Designing a minibinder for an ESAT-6-like protein from Sarcina

The target is an ESAT-6-like protein from an unclassified Sarcina, with this sequence: MSDIAVNIASLSQSCENNRKNTIKLAEQRELLEKVADDLSRKWEGIASNSYFGRFNVKQDTLATVINGMQDVVNYEHKAVQIYRDANRIVNGLIDEMF

The site runs along its helices, where nonpolar residues such as Leu25, Leu32, Leu62 and Val72 lie among polar ones, and includes a loop bearing Trp43.

The binder has 88 residues in two helices and starts as: DKEELAELLEEAKELVEEVEEIFEEVLEEIKEEIEELEEENEEEGDDEEVKEAIEEMKKIVARMGKIQKKANDNLKKALEELEELLEQ

Structure prediction before any mutation:
């Protein structure tokens, strides 16, 4: 029982750390997009239009992948909550026995 | 409920693997494109403001790589621990 409670607390902390990391990753991708967008306005050369068009497509792919990472964080959070609720019920039954 | 939790964990495991693979591929392609941009700037007069933007982009990409690796490793570890609890 105490081992399960310790594992749940550790998993909850890991879930929060993962949420923070995915937010930081999204912020860095947005920063990269802003820097590239500013550069595309300053770099009016002929080749730049093709480069920044391809770059934007890859940026959209990263945004989609980062959303996928957020979905995994949400799945992890749901699993931790299910375990936490189950542990509370088991502890209540044990208290009634003693 | 155990069946719901098992389905959730399986979906999460599959998504983590797919996300990791695609992210690494696309980020490497972005690194290569930044290097191409750097070479073109050197050929077209080596503008200092463009150089600074390119260096900033390289730093951002490096941070993204570090954050993604840490996040994926932690997600895999957490999912393995959850799977072990389910099997008890």
């Amino acid at each position: 029982m105490s081992d399960i409670a310790v594992n749940i607390a550790s998993l909850s902390q890991s879930c929060e750390n993962n949420r923070k990391n995915t937010i930081k990753l999204a912020e860095q991708r947005e920063l990269l997009e802003k820097v590239a967008d500013d550069l595309s306005r300053k770099w009016e050369g002929i080749a730049s239009n093709s480069y920044f068009g391809r770059f934007n497509v890859k940026q959209d792919t990263l945004a989609t992948v980062i959303n996928g990472m957020q979905d995994v964080v949400n799945y992890e959070h749901k699993a931790v909550q299910i375990y936490r609720d189950a542990n509370r019920i088991v502890n209540g039954l044990i208290d009634e026995m003693f | 409920d155990k069946e719901e939790l098992a389905e959730l964990l399986e979906e999460a495991k599959e998504l983590v693997e797919e996300v990791e693979e695609i992210f690494e591929e696309v980020l490497e392609e972005i690194k290569e494109e930044i290097e191409e941009l750097e070479e073109e700037n050197e050929e077209e007069g080596d503008d200092e403001e463009v150089k600074e933007a390119i260096e900033e982009m390289k730093k951002i990409v490096a941070r993204m790589g570090k954050i993604q690796k840490k996040a994926n490793d932690n997600l895999k570890k957490a999912l393995e621990e959850l799977e072990e609890l389910l099997e008890q």

All structures and binding effects described here come from computation, not experiment. Every mutation is in the binder, and each design is built on and compared with the current lead, the best design so far.

What happens when Ile30 changes to Asn? Predicted binding hardly moves, and the starting design stays. In the first helix, Ile30 rests against target Phe55, Lys58 and Leu62, whereas Asn keeps only Lys58. New contacts with target Tyr75 elsewhere may offset the loss.

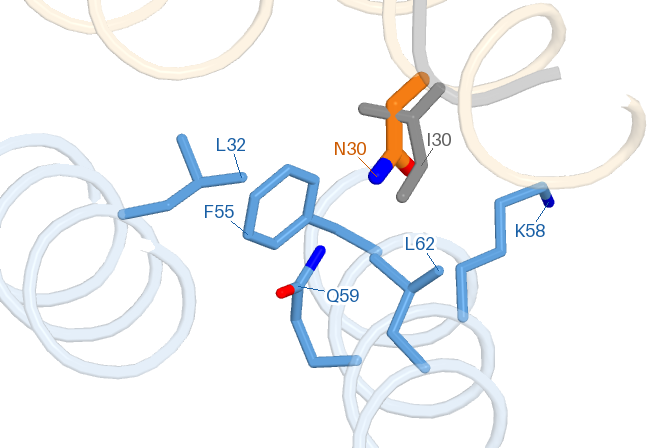
Ile30 to Asn, with the old side chain gray, the new one orange, and target residues including Phe55, Lys58 and Leu62 blue. In every panel, a dashed line is a polar contact in that particular model; the description keeps to bonds found in a majority of the models.

How does Glu81 to Gln fare? It comes out far ahead in the prediction and becomes the current lead. Late in the second helix, Glu81 lies against target Leu11, while Gln only grazes Ser10, Leu11 and Ser14. Removing a charge beside a nonpolar leucine may help, though such light contacts do not explain the size of the gain.

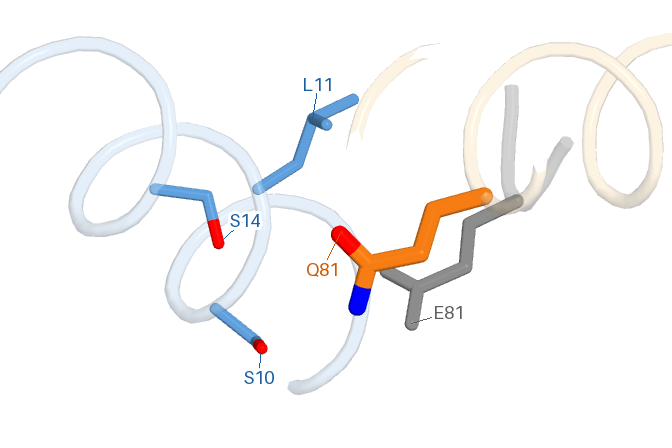
Glu81 to Gln beside target Ser10, Leu11 and Ser14.

What about Leu82 to Phe, next door? This mutation is predicted to diminish binding and is dropped. Leucine fits among target Leu11, Tyr75, Glu76 and Ala79. The ring reaches Tyr83 but gives up Leu11 and Glu76, and nearby binder leucines lose contacts too, suggesting that it is too bulky.

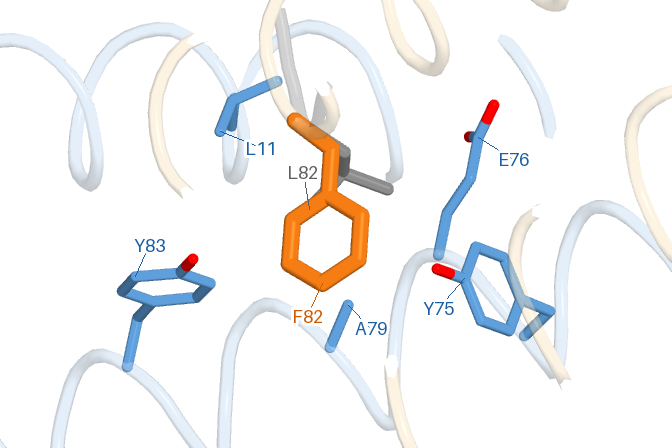
Leu82 to Phe among target Leu11, Tyr75, Glu76, Ala79 and Tyr83.

Does Ala71 to Asn make a difference? The prediction is level, so alanine stays. Alanine brushes target Asn18, Asn21 and Met69, while the amide settles against Asn21 and hydrogen-bonds to Thr22. Contacts with target Tyr75 and Leu25 lapse elsewhere, perhaps cancelling the benefit.

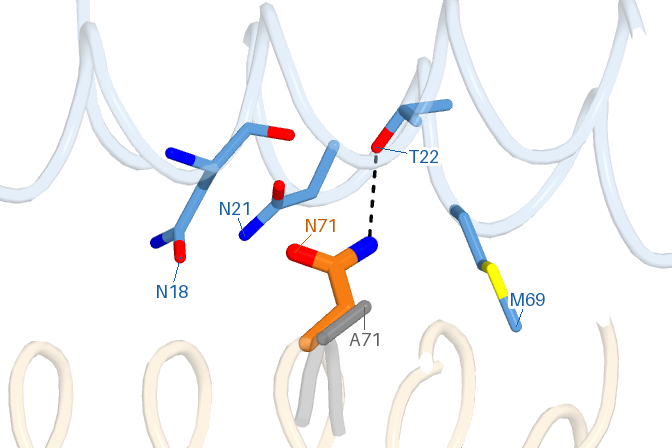
Ala71 to Asn near target Asn18, Asn21, Thr22 and Met69.

What follows from Gln81 to Asn? The design falls behind in the prediction, and Gln is kept. The shorter amide still skims target Leu11 but no longer reaches Ser10 or Ser14. Both side chains are neutral, so length appears to matter as well as charge.

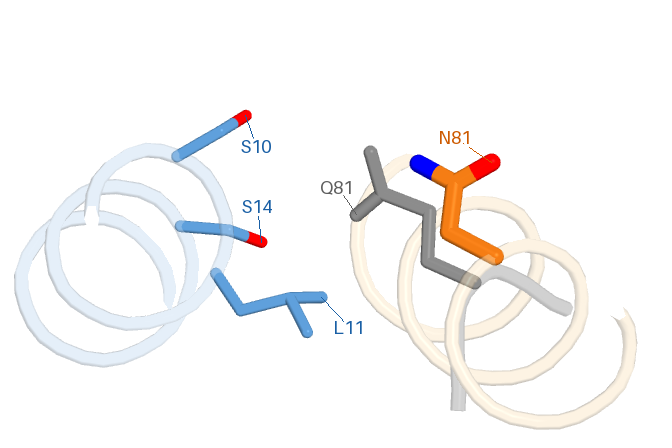
Gln81 to Asn with target Ser10, Leu11 and Ser14.

How does Val19 to Asn affect the first helix? It is predicted to boost binding and joins the current lead. Valine meets target Val65, Gly68 and Met69, but Asn meets only Val65. The benefit may be indirect, since binder Met64 gains contact with target Leu32 and binder Asn74 forms a backbone hydrogen bond with target Asn18.

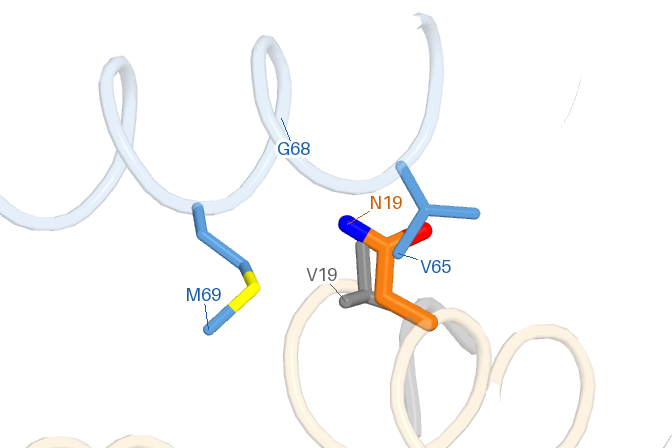
Val19 to Asn opposite target Val65, Gly68 and Met69.

What does Leu5 to His do? It leaves predicted binding about the same and is not adopted. Near the binder's start, leucine lies against target Tyr75, Ala79, Ile82 and Tyr83, while histidine merely brushes Tyr75 and Ile82. The contacts do not explain why this costs so little.

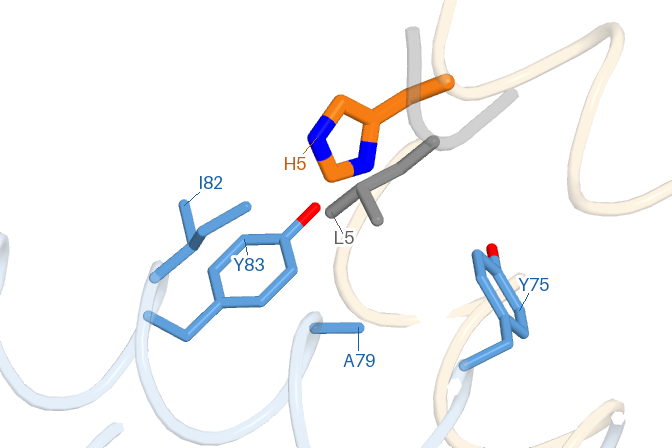
Leu5 to His near target Tyr75, Ala79, Ile82 and Tyr83.

How do Leu9 to Trp and Leu85 to Asp fare together? The pair comes out behind in the prediction and is discarded. Trp9 swaps a backbone hydrogen bond with target Tyr75 for packing against it. Asp85 hydrogen-bonds to target Asn7 but loses leucine's hold on Tyr83. A charge may suit that aromatic neighbor poorly, although either mutation could be responsible.

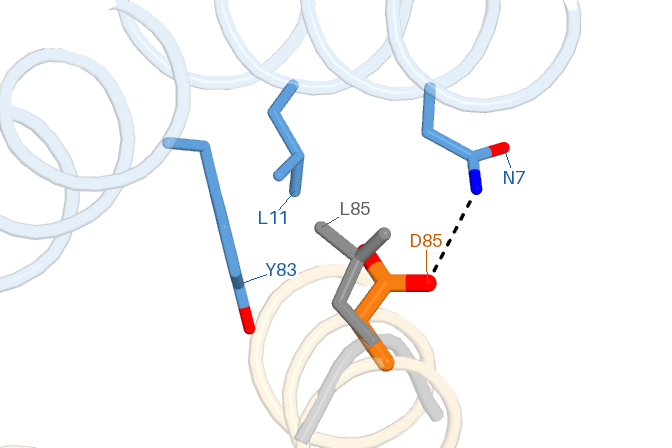
Leu85 to Asp beside target Asn7, Leu11 and Tyr83.

And Leu27 to Gln with Ala53 to Val? Together they are predicted to diminish binding, so neither is kept. Gln27 loses a faint contact with target Leu62, while Val53 sits against target Leu39 as alanine does. Binder Phe23 and Met64 each lose a nonpolar partner, which may contribute, but the mutations' effects cannot be separated.

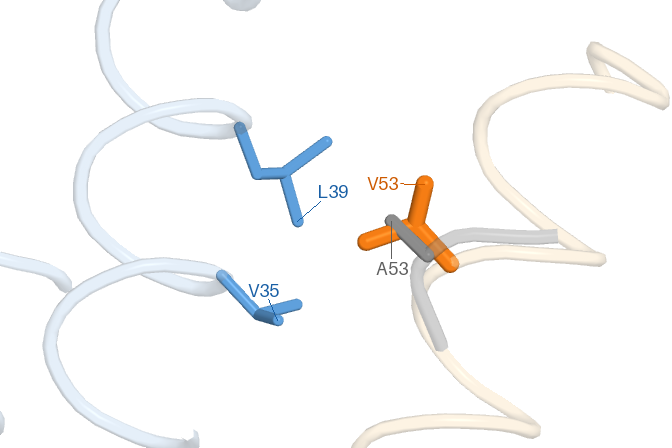
Ala53 to Val near target Val35 and Leu39.

Does Glu40 to Ala matter? The design ties with the current lead in the prediction, and Glu stays. Both residues touch Trp43 in the target's loop, so that contact apparently does not need the carboxylate.

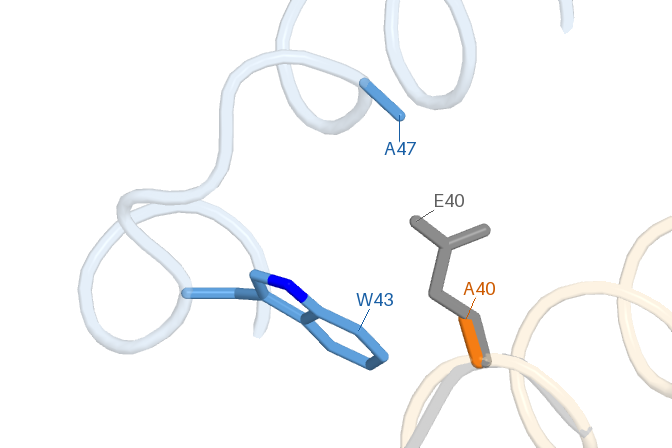
Glu40 to Ala with target Trp43 and Ala47.

What comes of Met64 to Tyr? It lands far behind in the prediction and is rejected. Midway along the second helix, methionine nestles among target Leu25, Gln28, Arg29 and Leu32. Tyrosine trades Leu32 for Leu62, and binder Phe23 loses target Ile66. A rigid ring with a polar hydroxyl probably fits this groove less well than a flexible nonpolar chain.

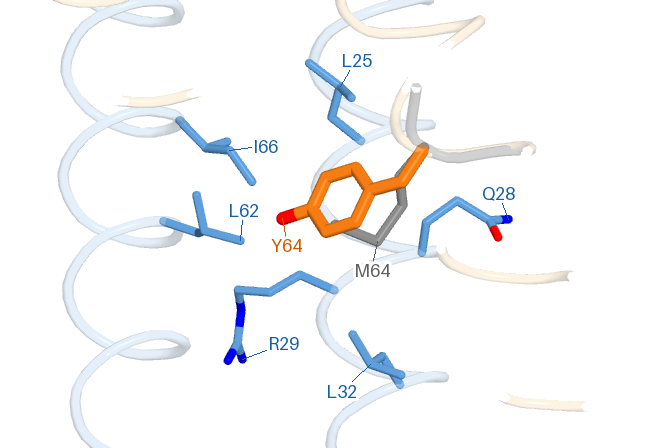
Met64 to Tyr among target Leu25, Gln28, Arg29, Leu32, Leu62 and Ile66.

How about Ile34 to Trp? Predicted binding holds steady, and isoleucine remains. A glancing contact with target Tyr51 becomes a hydrogen bond, and salt bridges form with target Arg54. However, binder Ile30 and Glu33 lose other contacts, so the changes may balance.

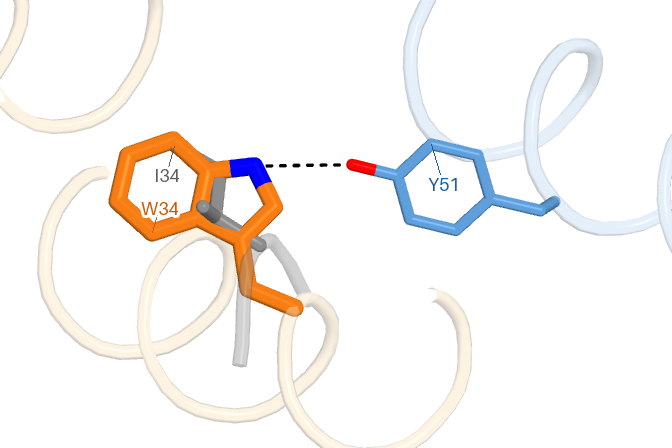
Ile34 to Trp beside target Tyr51.

What is the effect of Asn19 to His? The prediction shows little change, leaving Asn in place. Histidine keeps target Val65 and adds Gly68. The less favored valine also touches Gly68, so broader contact does not seem to be what this position rewards.

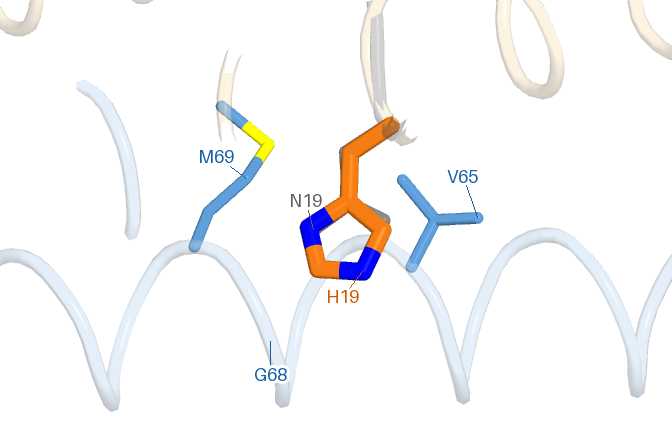
Asn19 to His opposite target Val65, Gly68 and Met69.

What if Asn41 to Val accompanies Asn74 to Gly? This design comes out ahead in the prediction, and both mutations enter the current lead. Position 41 still touches target Trp43, and position 74 keeps its backbone hydrogen bond with target Asn18. Valine may suit the indole ring better, and binder Glu36 gains a salt bridge with target Arg54. That bridge also appears in designs that make no progress, and neither mutation can be credited alone.

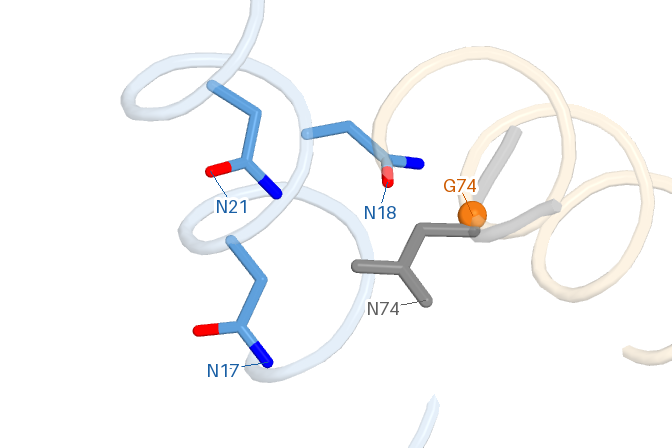
Asn74 to Gly near target Asn17, Asn18 and Asn21.

Does Leu15 to Gln shift the balance? Predicted binding is essentially unchanged, so leucine stays. Glutamine preserves the contact with target Val72 and hydrogen-bonds to the backbone of Gly68. The bond may only repay the cost of taking an amide out of water.

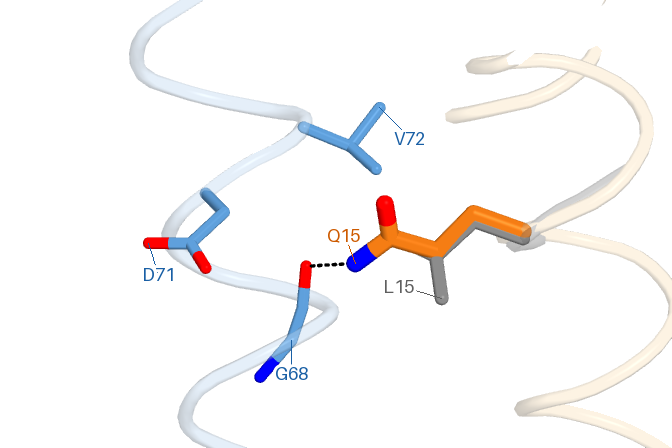
Leu15 to Gln with target Gly68, Asp71 and Val72.

How does Glu40 to Ala combine with Gly74 to Met? The combination is predicted to diminish binding and is set aside. Ala40 still meets target Trp43, while Met74 leans on target Asn17 and loses the backbone bond with Asn18. Because Ala40 alone makes little difference in an earlier lead, methionine is the likelier cause.

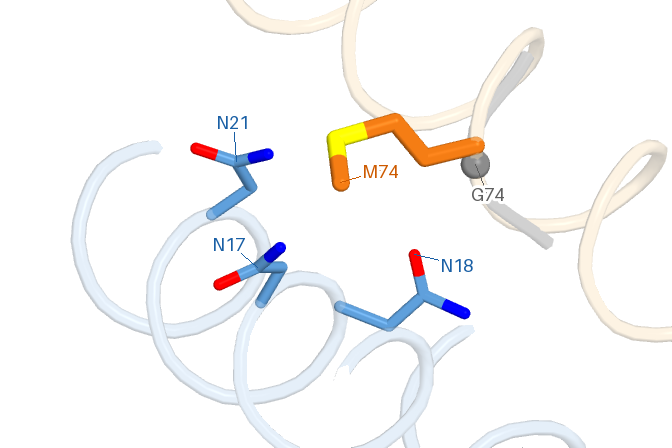
Gly74 to Met near target Asn17, Asn18 and Asn21.

What does Arg63 to Gln change? The two designs are about even in the prediction, and arginine is retained. Glutamine stays against target Gln28 without arginine's hydrogen bond, suggesting that this bond contributes little.

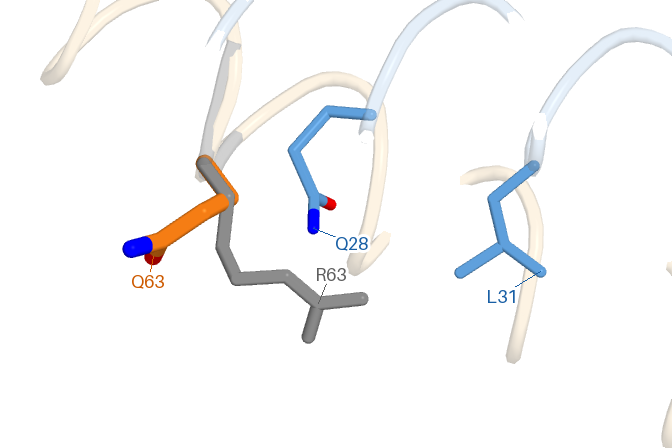
Arg63 to Gln beside target Gln28 and Leu31.

What results from Leu37 to Met with Glu40 to Ala? Predicted binding stays much the same, and neither is carried forward. Met37 adds target Phe52 and Phe55 to leucine's partners, Trp43 and Tyr51, while Ala40 keeps Trp43 and adds Tyr51. Wider coverage of this aromatic patch brings no evident gain, for reasons the contacts leave unclear.

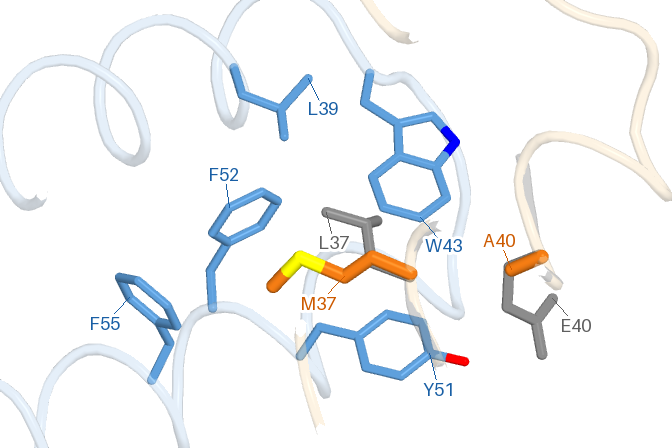
Leu37 to Met and Glu40 to Ala among target Trp43, Tyr51, Phe52 and Phe55.

The best design overall carries Val19 to Asn, Asn41 to Val, Asn74 to Gly and Glu81 to Gln. It comes out far ahead of the start in the prediction, with a confidently modelled interface. Its sequence is: DKEELAELLEEAKELVEENEEIFEEVLEEIKEEIEELEEEVEEEGDDEEVKEAIEEMKKIVARMGKIQKKANDGLKKALEQLEELLEQ

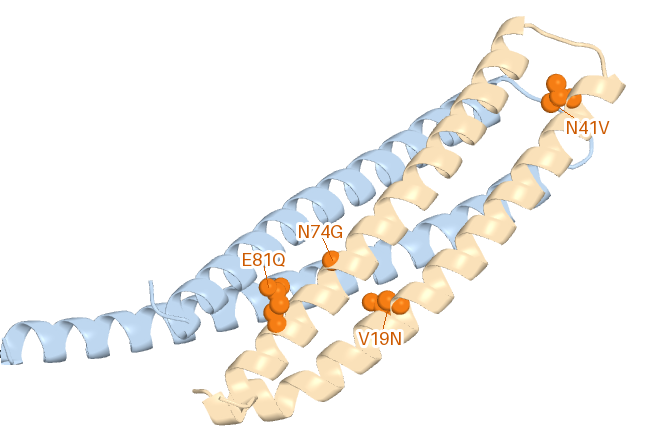
The whole final complex, with the target pale blue, the binder pale orange and the side chains that differ from the start as orange spheres.

For this target, the predictions favor a long nonpolar face spread over both binder helices. Binder Phe23, Val26 and Ile30 gather around target Leu62, binder Met57, Ile60 and Met64 around target Leu32, and binder Leu37 and Val41 against target Trp43. At the other end, binder leucines, including Leu82 and Leu85, cover target Leu11, Tyr75 and Tyr83.

The clearest predicted gain comes from a long, neutral amide at binder position 81, which hydrogen-bonds to target Ser10 and Ser14 in the final model. Polar Asn or His suits position 19, and Val41 with Gly74 is favored as a pair. The predictions argue against Tyr at 64, Phe at 82, Glu or Asn at 81 and probably Met at 74, as well as Trp9 with Asp85 and Gln27 with Val53. An added hydrogen bond at position 15, 34 or 71 is not enough to boost predicted binding.